# Designing a nanobody against a DUF721 domain-containing protein

The target is a DUF721 domain-containing protein from Candidatus Vogelbacteria bacterium.

Target sequence: MEKISSFLERFKNLGIPDEKTRYLVADAIWTAVQEKIDVKNISLKNHVVYIKCDSSTKGEIFIKKKKILEIIQTKEGEGSVVIDIR

Starting nanobody, numbered sequentially rather than by an antibody scheme: QVQLVESGGGSVQAGGSLRLSCAASGNVSSIILMGWFRQGPGKEREGVASIYRATDDTYYTDSVKGRFTISQDNAKNTIYLQMNSLKPEDTAMYFCAGALEFSEEPLNPEEYDYWGRGTQVTVSS

Predicted structure:
């Protein structure tokens, strides 16, 4: 019982709530630059968010990066996992 | 603070169509998820359809799939519910709602923070 529970707990920790974070990132980008990003084009790796989008949108995100990060970190609250957007 | 105002309710015969609108005002940027809920006589409020404002991802309860379509116009801060092939069991007070946070249960009324006053939909046989 305890060994099975320990295995399941490790498995759960592998699935840090990436979906919630991608939705928050999409919302923050839209709030800051009024561009909609499909969550499929948002990925998270080592606390960095990567966005697939066209070059004009990428430029807008870069210009407003600090605002976007502030919105995300405010909504994540304690334990924020996003430190940068690329 | 967000205000939600529904419109477009009314009476129709079975098989008919109605389009509901919900205009949001106030601090609308705080709302991540919006939805339509309904409450029939003697029943609990249930989720009908919902949409994430930033991604346009949509969710529907099984009984309305293929008949109802949720959509939004972000420039007008408005969501819509196109209701086709209406049935008497669709008769209910329909409510617009908004949520401040991501939800794993986007059709659960307990996940929503702001509510409109509702608009009545009556479908006669």
């Amino acid at each position: 019982m305890e060994k099975i529970s320990s295995f399941l707990e490790r498995f759960k920790n592998l699935g840090i709530p990436d979906e919630k974070t991608r939705y928050l990132v999409a919302d923050a980008i839209w709030t800051a630059v009024q561009e909609k990003i499909d969550v499929k084009n948002i990925s998270l790796k080592n606390h960095v968010v990567y966005i697939k989008c066209d070059s004009s949108t990428k430029g807008e995100i870069f210009i407003k990066k600090k605002k976007i990060l502030e919105i995300i970190q405010t909504k994540e609250g304690e334990g924020s996992v996003v430190i940068d957007i690329r | 603070q967000v205000q939600l105002v529904e419109s477009g309710g009314g009476s129709v015969q079975a098989g008919g169509s109605l389009r509901l609108s919900c205009a949001a005002s106030g601090n609308v940027s705080s709302i991540i998820l919006m939805g339509w809920f309904r409450q029939g006589p003697g029943k609990e409020r249930e989720g009908v359809a919902s949409i994430y404002r930033a991604t346009d991802d949509t969710y529907y309860t099984d009984s309305v799939k293929g008949r109802f379509t949720i959509s939004q116009d972000n420039a007008k801060n408005t969501i819509y519910l196109q209701m086709n092939s209406l049935k008497p069991e669709d008769t209910a007070m329909y409510f617009c709602a908004g949520a401040l946070e991501f939800s794993e249960e986007p059709l659960n009324p307990e996940e929503y923070d702001y509510w409109g006053r509702g608009t009545q939909v009556t479908v006669s046989s």

Every structure and every change in binding described here is a computer prediction, not a measurement.

Round 1. What does I32P+L100S do to the starting nanobody? Result: The variant is predicted to bind worse, so the start remains the parent. Proline restricts the backbone of the binder's CDR1 loop, and serine removes a hydrophobic side chain from CDR3. Neither design is placed reliably on the target, so contacts cannot explain the difference.

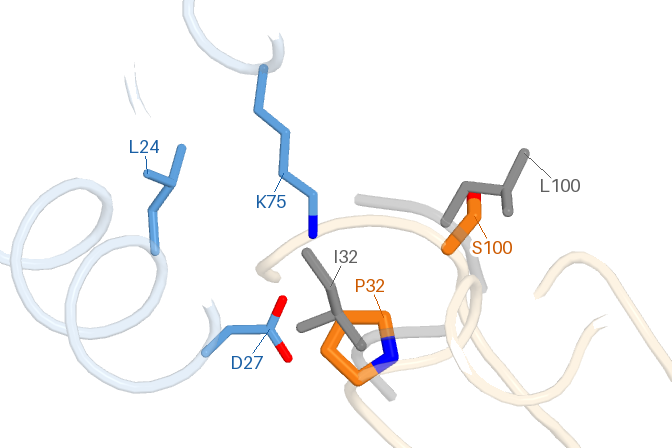
I32P+L100S near target Leu24, Asp27 and Lys75, with old side chains in gray, new ones in orange and target residues in blue. Here and below, any dashes link polar atoms that lie close in one sampled model; the discussion ignores those that don't recur across predictions.

Round 2. How does Y52N+A54V+F102L fare? Result: Predicted binding is worse, and the parent stays. The swaps remove aromatic rings from CDR2 and CDR3 and enlarge a small CDR2 residue, but there is still no trustworthy complex to interpret.

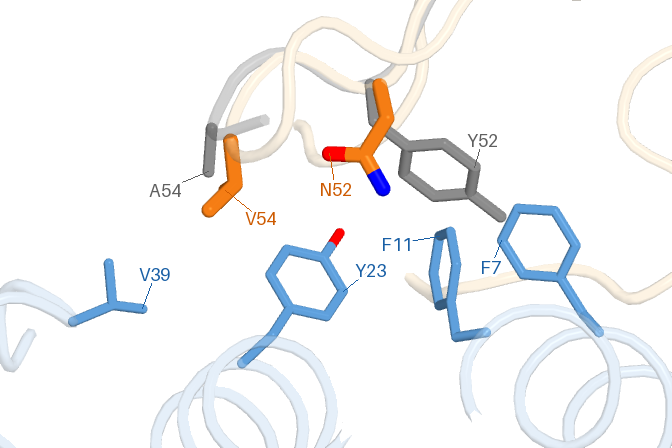
A54V and Y52N near target Phe7, Phe11, Tyr23 and Val39, with the old binder laid onto the new pose.

Round 3. What happens with I32M+D57S? Result: This pair is predicted to bind better and becomes the parent. A credible pose now emerges. In CDR1, the flexible Met32 lies against target Tyr23, Leu24 and Asp27, while Ser57 in CDR2 touches that same tyrosine and hydrogen-bonds to it. Either swap could be helping the binder settle on this helix.

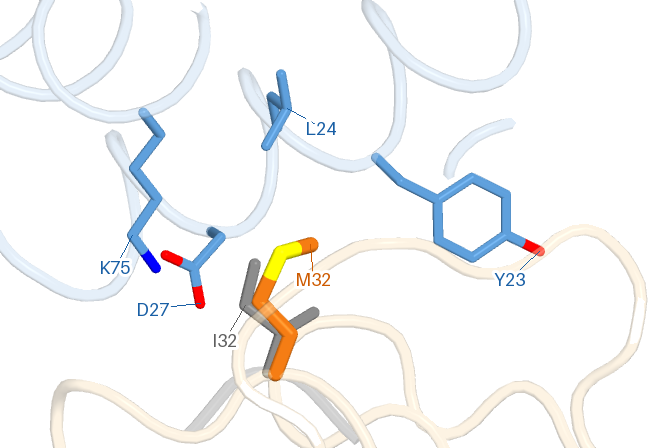
I32M beside target Tyr23, Leu24, Asp27 and Lys75.

Round 4. Where does Y52V+Y59W+F102Y lead? Result: The design is predicted to bind far better, and all three swaps carry forward. In CDR2, the smaller Val52 still meets target Tyr23, and Trp59 trades a hydrogen bond to that residue for packing against it. In CDR3, Tyr102 keeps the old ring's contacts with target Glu19, Lys20 and Tyr23 and adds a hydrogen bond to Glu19. Elsewhere, binder Glu101 gains a salt bridge to target Lys20, while binder Glu104 comes near the similarly charged target Glu19. A snugger fit around the target tyrosine may explain the gain, though no swap is tested alone.

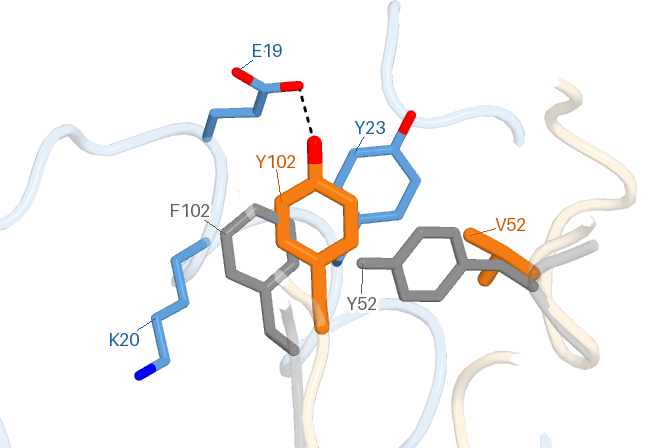
F102Y and Y52V with target Glu19, Lys20 and Tyr23.

Round 5. What comes of A54W+D56Q in CDR2? Result: The variant is predicted to bind far worse and is dropped. The parent's Ala54 nestles against target Asp27 and Trp30, and its Asp56 forms a salt bridge with target Lys36. Tryptophan may be too bulky for the alanine's spot, and glutamine has no charge to pair with the lysine. The binder no longer has a dependable position.

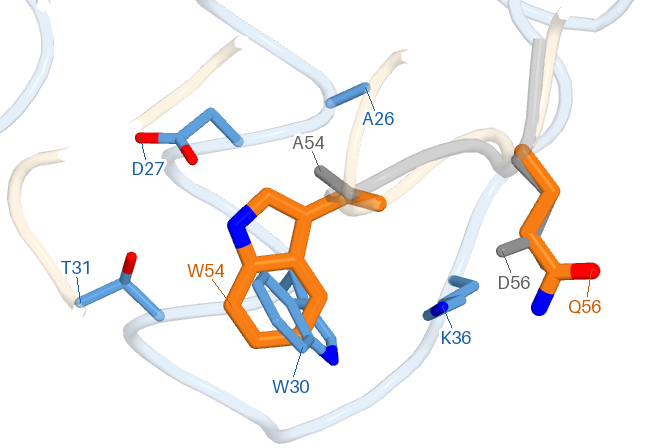
A54W+D56Q laid onto the parent's pose, near target Ala26, Asp27, Trp30, Thr31 and Lys36.

Round 6. Does E101R+Y102F in CDR3 change anything? Result: Predicted binding is about the same, so the parent is kept. Binder position 101 gives up its salt bridge to target Lys20, and the arginine only grazes target Lys75. Binder Phe102 packs as the tyrosine does, without the hydrogen bond to target Glu19. Neither polar contact seems essential.

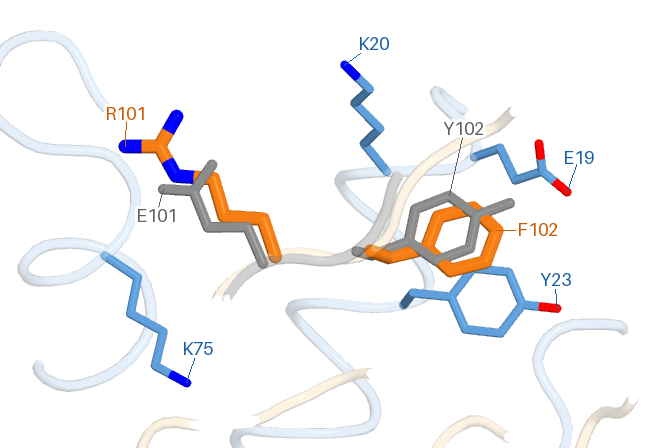
E101R+Y102F among target Glu19, Lys20, Tyr23 and Lys75.

Round 7. What about M32I+Y102F? Result: The variant is predicted to bind about as well as the parent, which stays. Binder Ile32 rests on target Leu24 and Asp27, whereas this parent's methionine rests on Tyr23 and Asp27. Binder Phe102 again keeps its packing without bonding to target Glu19, further suggesting that the hydroxyl is dispensable.

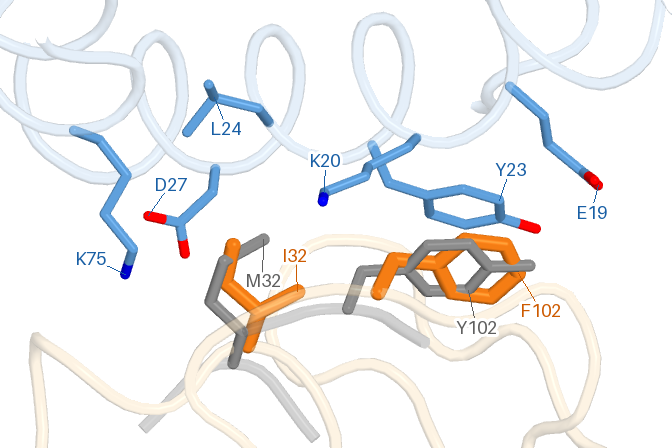
M32I+Y102F with target Glu19, Lys20, Tyr23, Leu24, Asp27 and Lys75.

Round 8. How does S57D+E101L compare? Result: It is predicted to bind better and takes over as the parent. Binder position 57 returns to its original aspartate, which touches and hydrogen-bonds to target Tyr23 just as serine does. Binder Leu101 exchanges the salt bridge with target Lys20 for packing against target Lys75. Lysine's long hydrocarbon stem can suit a nonpolar neighbor, which may contribute, but the effects of the two swaps cannot be separated.

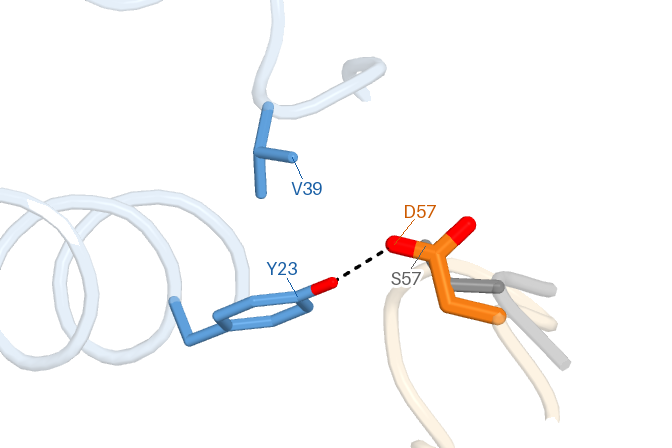
S57D near target Tyr23 and Val39.

Round 9. What is the effect of S29Y+T55W? Result: Binding is predicted to be far worse, and the parent stands. Its Ser29 in CDR1 just brushes target Lys75, and its Thr55 in CDR2 sits against target Tyr23. With large rings at both positions, no convincing complex forms, perhaps because there is too little room.

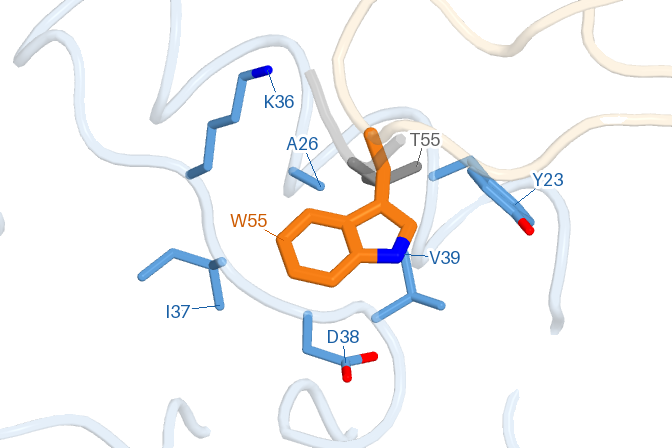
T55W with target Tyr23, Ala26, Lys36, Ile37, Asp38 and Val39.

Round 10. What does D57G+E104L bring? Result: This variant is predicted to bind far worse and is set aside. In CDR3, Leu104 removes a negative charge near target Glu19 and packs against Glu19 and Lys20, which looks favorable. In CDR2, however, Gly57 loses the aspartate's hydrogen bond and packing with target Tyr23. That loss, or a floppier loop, may outweigh any relief from repulsion.

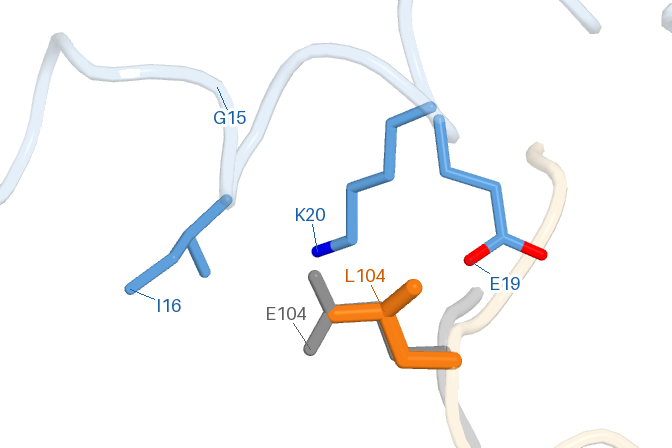
E104L beside target Gly15, Ile16, Glu19 and Lys20.

Round 11. How does CDR2 take D56W+W59F? Result: The prediction is far worse binding, leaving the parent unchanged. The salt bridge to target Lys36 gives way to a glancing touch from binder Trp56, and the smaller binder Phe59 hardly reaches target Tyr23. Hydrogen bonds to Lys36 from the binder's Arg53 backbone and framework Asn74 also vanish, so the disruption extends beyond the swapped residues.

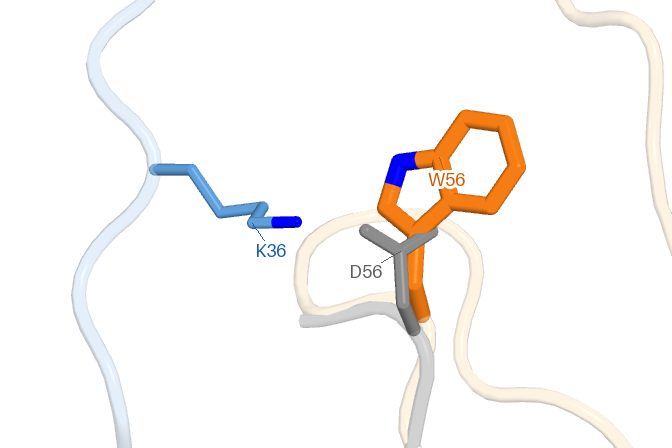
D56W next to target Lys36.

Round 12. What follows from D56Y+Y102K? Result: The pair is predicted to bind far worse and is not kept. The binder loses the acid that pairs with target Lys36 and the ring that covers target Glu19, Lys20 and Tyr23. Its new lysine could in principle pair with Glu19, but might also be repelled by Lys20. The pose is too uncertain to tell.

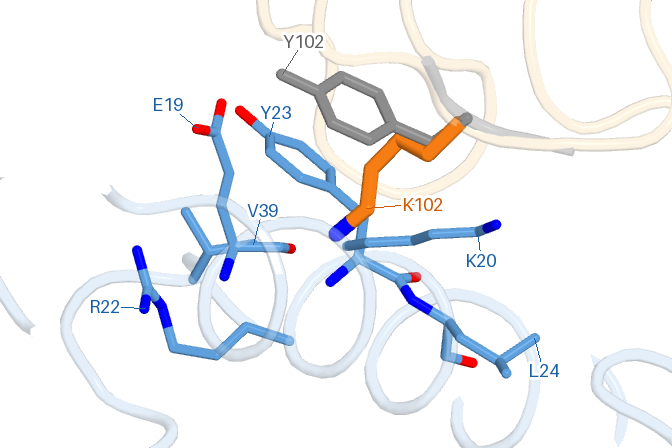
Y102K laid onto the parent's pose, near target Glu19, Lys20, Arg22 and Tyr23.

Round 13. Where does M32I+L100G land? Result: It is predicted to bind worse, so the parent continues. Binder Ile32 keeps target Leu24 and Asp27 but lets go of Tyr23. In CDR3, Gly100 makes a backbone hydrogen bond to target Lys75, which the leucine only skims, yet neighboring Leu101 stops packing there. Since M32I appears tolerated in round 7, glycine is the likelier cause, although that round has a different parent and partner swap.

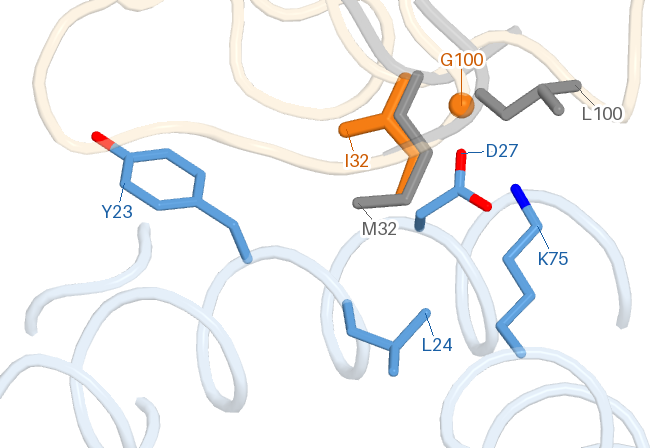
M32I+L100G with target Tyr23, Leu24, Asp27 and Lys75.

Round 14. How does the design respond to M32K+W59Y? Result: Far worse binding is predicted, and both swaps are discarded. The parent's Met32 lies across target Tyr23, Leu24 and Asp27, with its Trp59 also against Tyr23, while the variant cannot be placed with confidence. A charged lysine may suit this partly hydrophobic patch poorly despite the nearby aspartate, and tyrosine offers less surface than tryptophan.

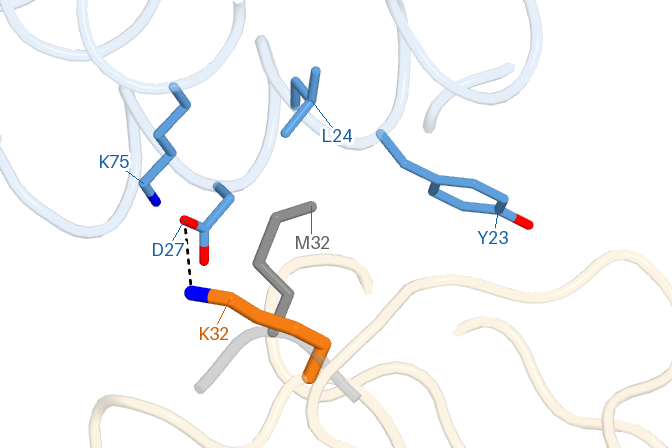
M32K beside target Tyr23, Leu24, Asp27 and Lys75.

Round 15. What does S29Q+A54V do? Result: The variant is predicted to bind far worse, and the parent holds. Binder Gln29 adds faint contacts with target Asp27 and Thr31, and binder Val54 reaches target Ala26 as well as Asp27 and Trp30. However, the binder's Arg53 backbone loses its hydrogen bond to target Lys36, and its Trp59 comes off target Tyr23. The added bulk may push CDR2 out of place.

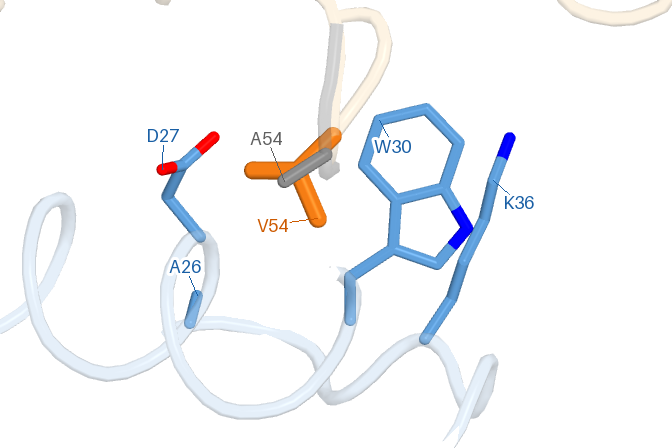
A54V among target Ala26, Asp27, Trp30 and Lys36.

Round 16. What happens with I31S+R53F? Result: Predicted binding is far worse, so the parent is retained. Its Ile31 in CDR1 makes only light contact with target Asp27, while its Arg53 in CDR2 lies against target Trp30 and hydrogen-bonds through its backbone to target Lys36. The variant has no reliable pose. Either swap might alter a loop's shape, but the cause is unresolved.

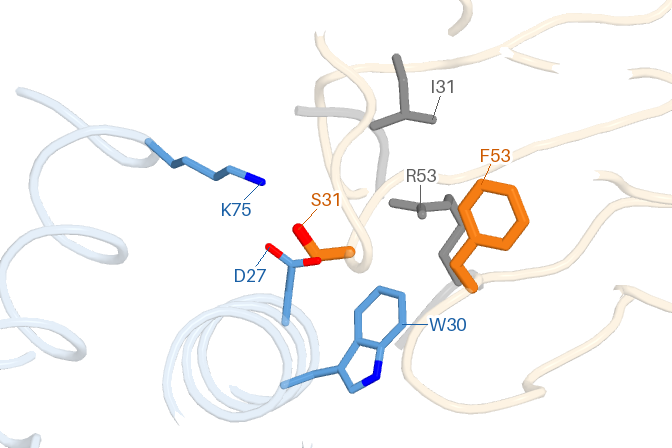
I31S+R53F laid onto the parent's pose, near target Asp27, Trp30 and Lys75.

The best design overall comes from round 8 and differs from the start by I32M+Y52V+Y59W+E101L+F102Y. It is predicted to bind far better than the start, with a confidently modelled interface.

Final sequence: QVQLVESGGGSVQAGGSLRLSCAASGNVSSIMLMGWFRQGPGKEREGVASIVRATDDTWYTDSVKGRFTISQDNAKNTIYLQMNSLKPEDTAMYFCAGALLYSEEPLNPEEYDYWGRGTQVTVSS

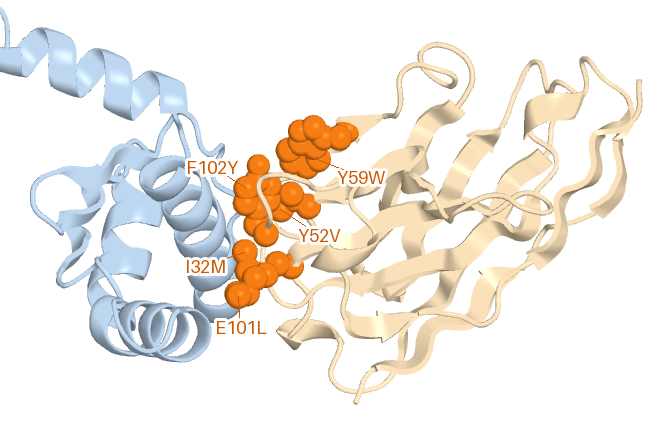
The whole final complex, with the target in pale blue, the binder in pale orange and side chains that differ from the start as orange spheres.

The predictions favor a binder that surrounds target Tyr23, here with Met32, Val52, Thr55, Asp57, Trp59 and Tyr102. They point to a hydrophobic side chain at binder position 32, a small hydrogen-bonding one at 57, tryptophan at 59 and an aromatic ring at 102, where the hydroxyl appears optional. Leucine at binder position 101 fits against target Lys75, and a salt bridge to target Lys20 seems unnecessary.

They also favor a close fit around target Trp30 and Lys36. The binder's small Ala54 sits against the tryptophan, its acidic Asp56 pairs with the lysine, and its Arg53 and Asn74 engage both.

What to avoid is less certain, because every swap comes with others. Predicted binding falls in designs that enlarge binder positions 29, 54 or 55, remove the charge at 56, put glycine at 57, shrink Leu100, or place lysine at 32 or 102. New contacts do not appear to pay when they come at the cost of CDR2's hold on target Tyr23 or Lys36.